# Point mutations in a two-helix minibinder against a malonate decarboxylase synthase

A tryptophan on a helix is the most distinctive residue of the site studied here: a broad aromatic surface, with a glutamate one helical turn away. Around it lie a short polar loop, a greasy patch of leucine, isoleucine and alanine, and several basic residues. The target was malonate decarboxylase holo-[acyl-carrier-protein] synthase from Anaerotruncus rubiinfantis, and the binder was a 64-residue minibinder that met it with two helices. Every structure here was computed, and every reported effect on binding rests on a calculated interface score, not on an experiment.

Target sequence: MNFCRHDLLFLTEQGRKTAWENRFIPNTEDREPWEQFSNIPAIFRTQRTKTPADWVDVGFSYPLRRNGARYRIAASVPRMEVIRRITPWEISALVQSGGMPALILAWTLQETAASMGIRIGFFGSAALQIVTGEAYLHPDSDLDLLLDRAPPQQLQAYLKLTQIAERRMRGRTDIELHIGNGQFIKLKELFQEQKTILVKSSQGPTLVSRRRILESLDATDIK

Starting binder: MDDDRERLRRMLQEIMNLAVFIIEIMEDGDDDEYRKYVSKLRKRLVRKMIDFFRVIKEVFERRR

Predicted complex (target, then binder):
């Protein structure tokens, strides 16, 4: 399997034990906080250069807070211990409106994306709650969502419609755009005046010209 | 059953959420930019309403 940013990775029981033993952030706890949360997935993260090819660096975000922050670890696990992967795109099919404001917003923005022919995905606390049923979302939680590449005019229209939905729900979204080849940007930066945009990938961040990204999205010669 | 009631309640909430969103888009006053998208959202709303009434009919027929 080729993993991508924000993918949720389900591990074997042995994989979870190995990940805990090979954690590198944080390293002060001596046991996994909630053994009963055996069904929470790992999250694909930026890969360290020293990680062997048959291993993968992952994060865990637990539905618990320590010192006012979400309890998180970073760990390494053998690739063979990954038994299932759920992408942000597949999570869209699981979204149901209701309950938390962030889920109502997610449903609304999914309908909007569908009406525009833009592929949408979800990550972060909403994705984790949808997949696990655990209480990851708070009433004030931001909604983290992902759009696949589309023409800039459609992306700008989507952003404007999102702002209308945010006003109604008194919510905020954090929108990432997949620009191809496992590369991601913050959507808002595409329409700001700064000349360069931070591009995120499995290899880490780089700076790329905003104009080059816009030209790439305008070039519909892909398929 | 309670599952039927919960399903219908969720469908109605979705219909309401989408209808209100469409109204808010129209009230924003800049509908030329996204008029075709509003039209597609309205079609999706109509489909959801049809599905809602279909489910009500099925539930009613089971209770006969």
């Amino acid at each position: 399997m080729n993993f991508c940013r924000h993918d949720l990775l389900f591990l074997t029981e042995q994989g979870r034990k190995t990940a805990w033993e090979n954690r590198f952030i944080p390293n002060t706890e001596d046991r996994e906080p909630w053994e009963q949360f055996s069904n929470i997935p790992a999250i694909f993260r930026t890969q360290r250069t020293k990680t062997p090819a048959d291993w993968v660096d992952v994060g865990f975000s637990y539905p618990l807070r320590r010192n006012g922050a979400r309890y998180r670890i970073a760990a390494s696990v053998p690739r063979m211990e990954v038994i299932r992967r759920i992408t942000p795109w597949e999570i869209s099919a699981l979204v149901q409106s209701g309950g938390m404001p962030a889920l109502i917003l997610a449903w609304t923005l999914q309908e909007t994306a569908a009406s525009m022919g833009i592929r949408i995905g979800f990550f972060g606390s909403a994705a984790l709650q949808i997949v696990t049923g655990e209480a990851y979302l708070h009433p004030d939680s931001d909604l983290d969502l992902l759009l696949d590449r589309a023409p800039p005019q459609q992306l700008q229209a989507y952003l404007k419609l999102t702002q209308i939905a945010e006003r109604r729900m008194r919510g905020r979204t954090d929108i990432e755009l997949h620009i191809g080849n496992g590369q991601f940007i913050k959507l808002k930066e595409l329409f700001q005046e700064q000349k360069t945009i931070l591009v995120k990938s499995s290899q880490g961040p780089t700076l790329v010209s905003r104009r080059r990204i816009l030209e790439s999205l305008d070039a519909t010669d892909i398929k | 059953m309670d599952d039927d009631r919960e399903r219908l309640r969720r469908m109605l909430q979705e219909i309401m959420n989408l209808a209100v969103f469409i109204i808010e888009i129209m009230e924003d006053g800049d509908d030329d930019e996204y008029r075709k998208y509003v039209s597609k959202l309205r079609k999706r709303l109509v489909r959801k309403m049809i599905d809602f009434f279909r489910v009500i009919k099925e539930v009613f027929e089971r209770r006969r």

The tryptophan is target W107 and the glutamate is target E111. Each candidate below was compared with the incumbent, the best design up to that point.

## 1. Y37W

With Y37W, the overall complex seemed just as tightly bound in the prediction, and the incumbent stayed. Position 37 lies on binder helix 2, where Y37 packed against target M116 and A157. W37 kept both contacts and added target Q154 and L161. The larger aromatic side chain was apparently accommodated, but its extra contacts brought no predicted benefit.

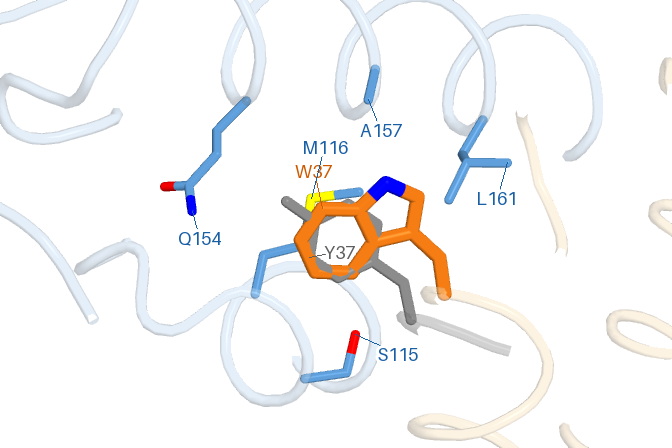
Close-up of Y37W, with the old side chain in gray, the new one in orange and target residues including M116, Q154, A157 and L161 in blue. In every panel, a dashed line is a polar contact in that particular model; the description keeps to bonds found in a majority of the models.

## 2. V20G

Predicted binding to the target after V20G was improved, tentatively, and the mutation was carried forward. V20, on binder helix 1, had packed against target R168; G20, lacking a side chain, made only marginal contact there. Nearby, binder E24 gained packing on target I164 but lost its salt bridge with R168. These contacts do not clearly explain the gain.

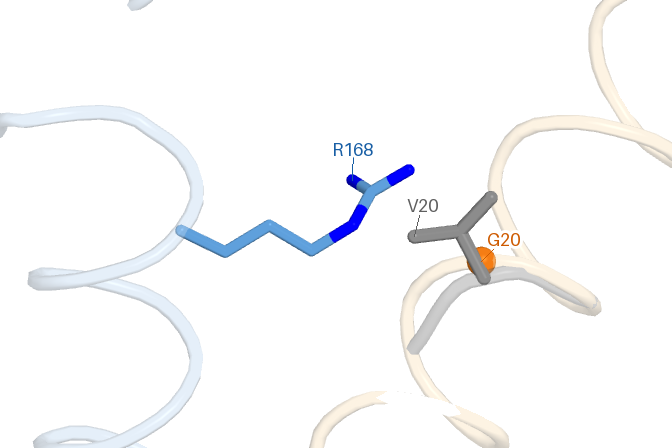
Close-up of V20G beside target R168.

## 3. I25Y

As a result of I25Y, predicted affinity toward the target was largely lost, and the mutation was dropped. I25, on helix 1, packed against target L161 and I164, in the greasy patch. No reliable placement was predicted for the Y25 candidate, so its contacts cannot be read. Tyrosine is bulkier and more polar than isoleucine, which may suit this spot poorly.

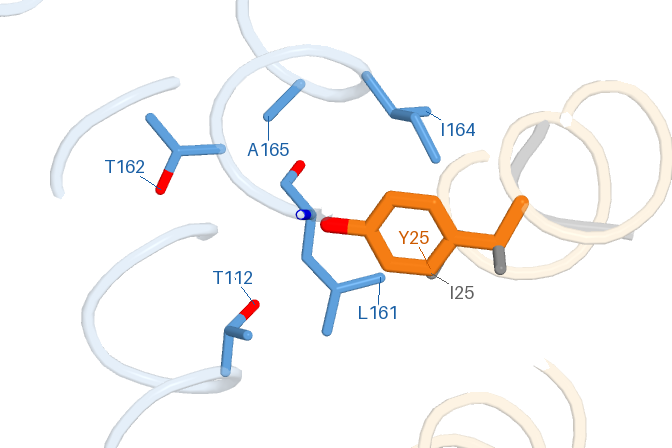
Close-up of I25Y, laid onto the earlier design's pose, near target L161 and I164.

## 4. L18T/L41S

Put simply, L18T/L41S made this binder stick to the target far less tightly, by prediction, and the incumbent was retained. L18 on helix 1 packed on target W107, while L41 on helix 2 packed on target S115. The model gave no dependable pose for the pair. Both mutations replaced a greasy side chain with a small polar one, a likely cause of the loss, but their separate shares are unknown.

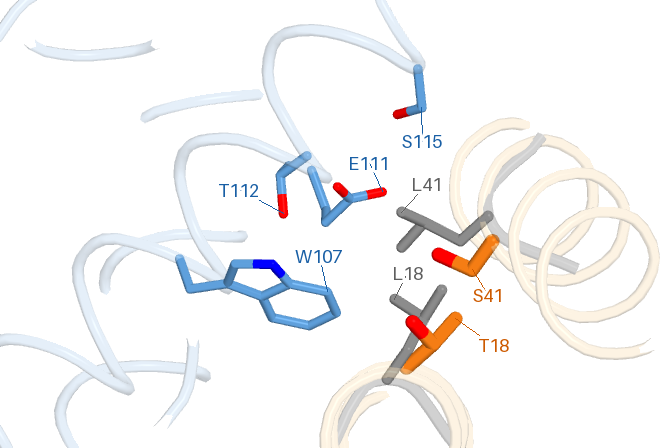
Close-up of L18T and L41S, laid onto the earlier design's pose, near target W107, E111 and S115.

## 5. M16L

Following M16L, this binder was expected to bind the target as tightly as the incumbent, which was kept. M16, on helix 1, had at most a marginal contact with target R168, and so did L16. One greasy side chain replaced another at the fringe of the site, so little change would be expected.

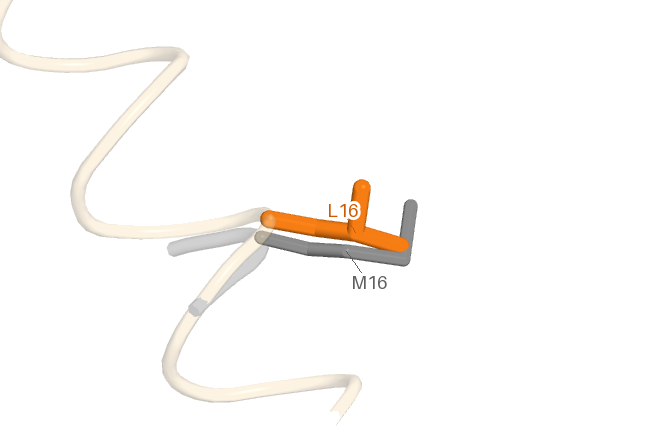
Close-up of M16L, where no target residue is close enough to be drawn.

## 6. I25L

I25L, when placed in the incumbent, unfavorably shifted predicted binding to the target, and it was not kept. L25 packed on target L161 and I164, just as I25 had. Since leucine matches isoleucine in size and greasiness, the contacts alone do not explain the drop. Together with the I25Y result, it suggests that side-chain shape matters here.

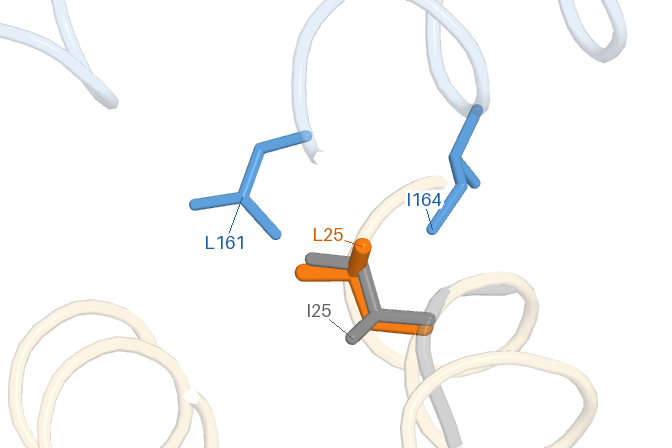
Close-up of I25L beside target L161 and I164.

## 7. Y34F

With Y34F, the overall complex seemed much more loosely bound in the prediction, and the incumbent stood. Y34, on helix 2, packed against target K160, L161 and I164. The F34 candidate yielded no trustworthy pose. Phenylalanine differs from tyrosine only in lacking the hydroxyl, so that polar group appears important, although no hydrogen bond from Y34 to the target had been predicted.

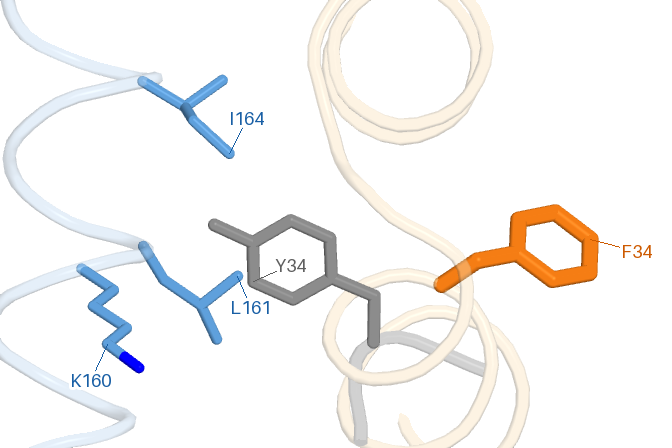
Close-up of Y34F, laid onto the earlier design's pose, near target K160, L161 and I164.

## 8. R44M

Predicted binding to the target after R44M was greatly reduced, tentatively, and the mutation was discarded. R44, on helix 2, formed a salt bridge with target E111 and packed on target S115. M44 could not be placed with confidence. Methionine carries no charge, so losing the partner for E111 is a plausible reason.

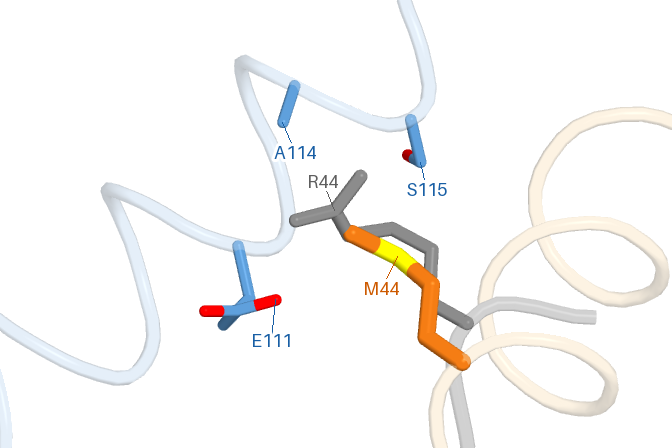
Close-up of R44M near target E111, A114 and S115.

## 9. N17A/K40E

As a result of N17A/K40E, predicted affinity toward the target was lost, though not as severely as with R44M, and neither mutation was kept. N17, on helix 1, had hydrogen-bonded to target S97 and packed on target W107; A17 only grazed I104, T108 and M169. On helix 2, E40 still packed on target S115, as K40 had. Elsewhere, binder E14 gained a hydrogen bond to S97 and F21 packed on T112, but K48 lost its packing and salt bridge with E111. Alanine cannot replace the polar contact of N17, yet the pair leaves the blame unassigned.

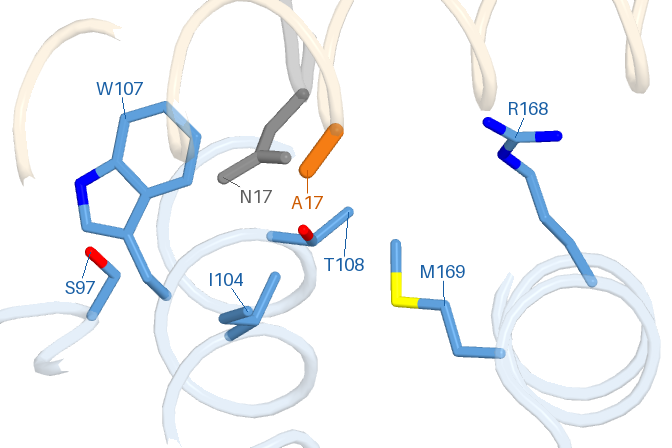
Close-up of N17A near target S97, I104, W107 and T108.

## 10. E24D/K48H

Put simply, E24D/K48H made this binder stick to the target more tightly, by prediction, and both mutations were carried forward. On helix 1, E24 had packed on target I164 and R168; D24 instead formed a salt bridge with R168. On helix 2, K48 had packed on target W107 and E111 and bridged E111; H48 kept the packing and replaced the salt bridge with a hydrogen bond.

Other binder contacts shifted as well. R10 gained packing on S97, E14 a hydrogen bond to the S97 backbone, and Y34 packing on A157, while N17 lost W107 and Y37 lost A157. The restored charge pairing at R168 may have helped, but the two mutations were not separated.

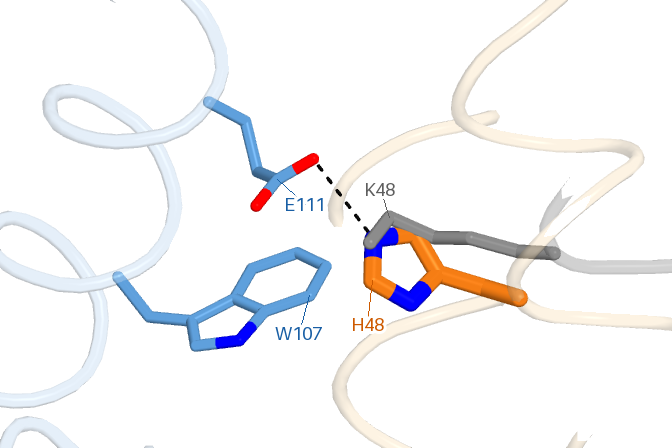
Close-up of K48H beside target W107 and E111.

## 11. K40E

Following K40E, this binder was expected to bind the target as tightly as the incumbent, which remained in place. E40 packed on target S115 just as K40 had, and binder R44 gained packing on A114. Serine is uncharged, which may be why reversing the charge mattered little. The result hints that N17A caused the earlier paired loss, although the incumbent had changed in between.

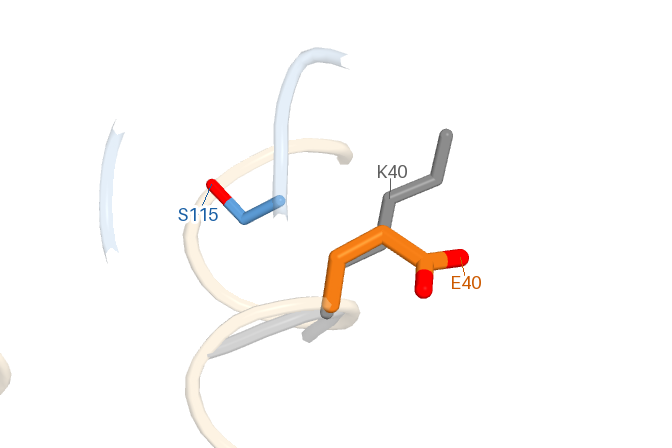
Close-up of K40E beside target S115.

## 12. F21L

F21L, when placed in the incumbent, unfavorably shifted predicted binding to the target, and F21 was retained. This helix 1 residue packed on target T108, L161, I164 and A165. L21 kept all of these except L161. The smaller, non-aromatic side chain probably filled the greasy patch less fully.

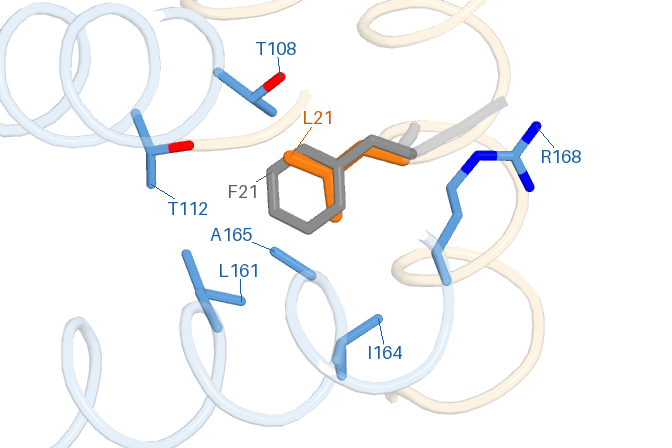
Close-up of F21L near target T108, L161, I164 and A165.

## 13. F21L/Y34D

With F21L/Y34D, the overall complex seemed far more loosely bound in the prediction, and the incumbent was unchanged. F21 had its four contacts in the greasy patch, and Y34 packed on target A157 and K160. Neither replacement could be positioned reliably. F21L alone had been less damaging, so Y34D probably added to the loss, perhaps by placing a small charged group where a large aromatic one had been.

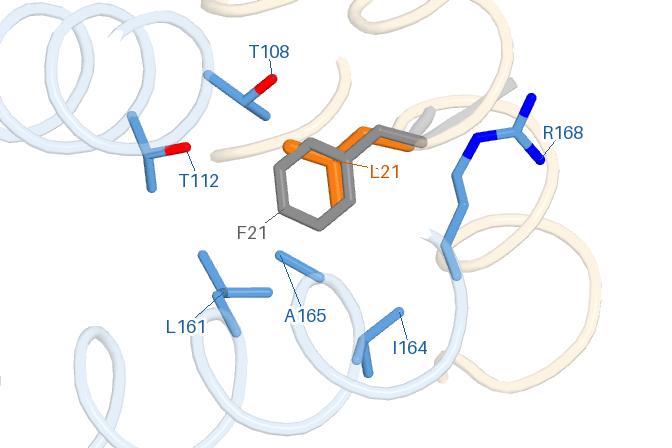
Close-up of F21L, laid onto the earlier design's pose, near target T108, L161, I164 and A165.

## 14. L18R

Predicted binding to the target after L18R was greatly reduced, tentatively, and L18 was kept. R18 still packed on target W107, and it added packing and a salt bridge with target E111. In exchange, binder R44 lost its own salt bridge with E111, though it still packed there. R10 lost Q96 and E14 its hydrogen bond to the S97 backbone, while D24 gained packing on R168 and K40 a hydrogen bond to the S115 backbone. The new arginine seemingly competed with R44 for the same acidic partner.

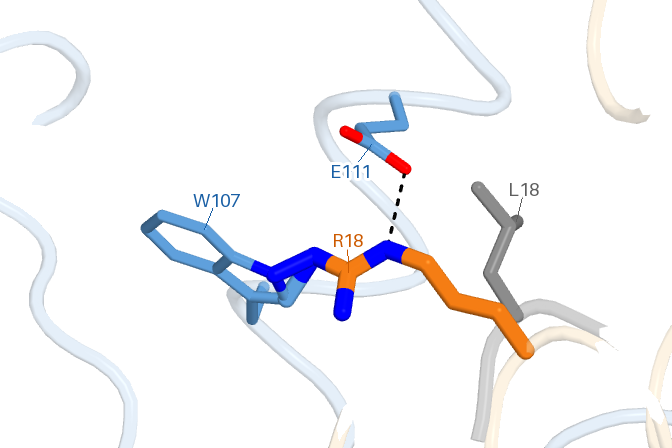
Close-up of L18R beside target W107 and E111.

## 15. F21H

As a result of F21H, predicted affinity toward the target was largely lost, and the mutation was rejected. The contacts at stake were again target T108, L161, I164 and A165, but no credible pose emerged for H21. Histidine is aromatic yet smaller and more polar than phenylalanine, a probable mismatch with greasy neighbors.

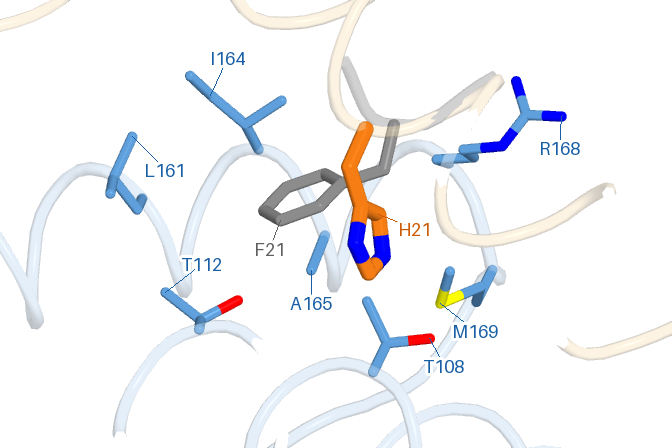
Close-up of F21H, laid onto the earlier design's pose, near target T108, L161, I164 and A165.

## 16. G29V

Put simply, G29V made this binder stick to the target more tightly, by prediction, and it was carried forward. G29 sits in the loop between the helices and had no lasting target contact. V29 only skimmed target K160 and I164. Elsewhere, binder E33 gained a hydrogen bond to Q153 and R44 gained packing on A114. Valine is less flexible than glycine and may have steadied the loop, since its own contacts are too slight to explain the gain.

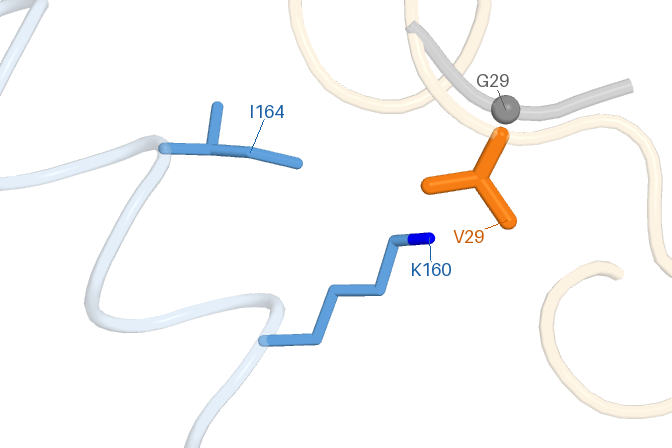
Close-up of G29V near target K160 and I164.

## 17. D28E

Following D28E, this binder was expected to bind the target as tightly as the incumbent, which was kept. At the end of helix 1, D28 packed on target I164 and formed a salt bridge with target R167. E28 did both as well. The negative charge was preserved, which fits the unchanged prediction.

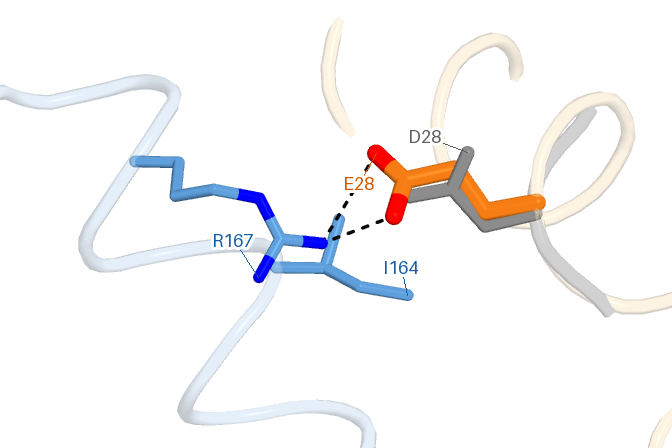
Close-up of D28E beside target I164 and R167.

## 18. N17D/Y37F

N17D/Y37F, when placed in the incumbent, shifted predicted binding to the target strongly in the unfavorable direction, and neither mutation was kept. N17 had only grazed target I104, R168 and M169; D17 hydrogen-bonded to S97 and packed on I104. Y37 had packed on target M116, and F37 added A157. Meanwhile, binder L18 exchanged its packing on W107 for packing on E111. That lost tryptophan contact may have contributed, but the two mutations cannot be judged apart.

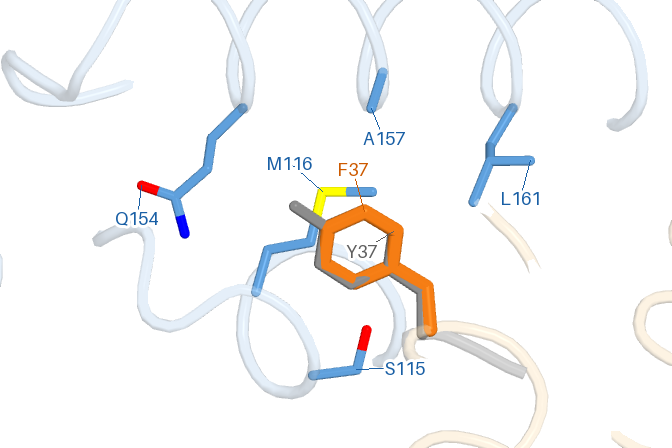
Close-up of Y37F near target M116, Q154, A157 and L161.

## The best design

The best design carried V20G, E24D, G29V and K48H, and its predicted binding was far better than that of the starting binder.

Final binder: MDDDRERLRRMLQEIMNLAGFIIDIMEDVDDDEYRKYVSKLRKRLVRHMIDFFRVIKEVFERRR

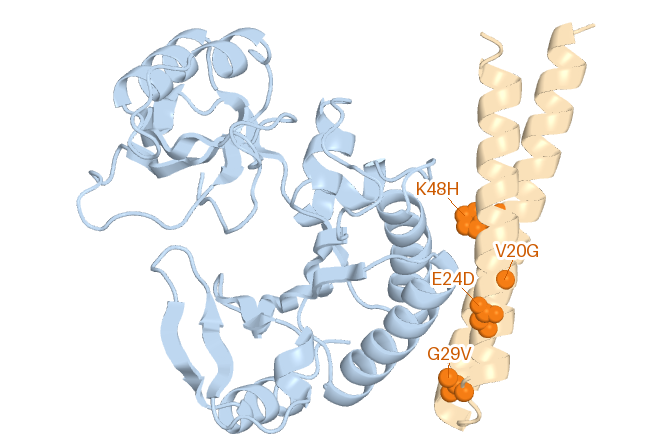
The whole final complex, with the target in pale blue, the binder in pale orange and the side chains that differ from the start shown as orange spheres.

## What this target wants from a binder

The predictions favor a greasy core flanked by matched charges. Against target L161, I164 and their neighbors, binder position 21 should stay phenylalanine and position 25 isoleucine; even leucine was worse at either one. Position 34 appears to need tyrosine, hydroxyl included. Position 18 should be leucine against W107, with arginine strongly disfavored. L41 probably belongs to the same greasy set, but it was changed only alongside L18.

Around this core, R44 should keep its positive charge for target E111, and an acid at position 28 suits R167, whether aspartate or glutamate. Aspartate at 24, facing R168, and histidine at 48, facing W107 and E111, were favored only as a pair. Glycine at 20 and valine at 29 were each favored alone, for reasons the contacts leave open.

Positions 16 and 40 look tolerant of the changes tried. Position 37 accepted tryptophan, while phenylalanine there was tested only together with N17D. N17 is best left alone, though both of its mutations came in pairs. Above all, the predictions advise against polar or charged side chains in the greasy core, and against removing the positive charge that answers E111.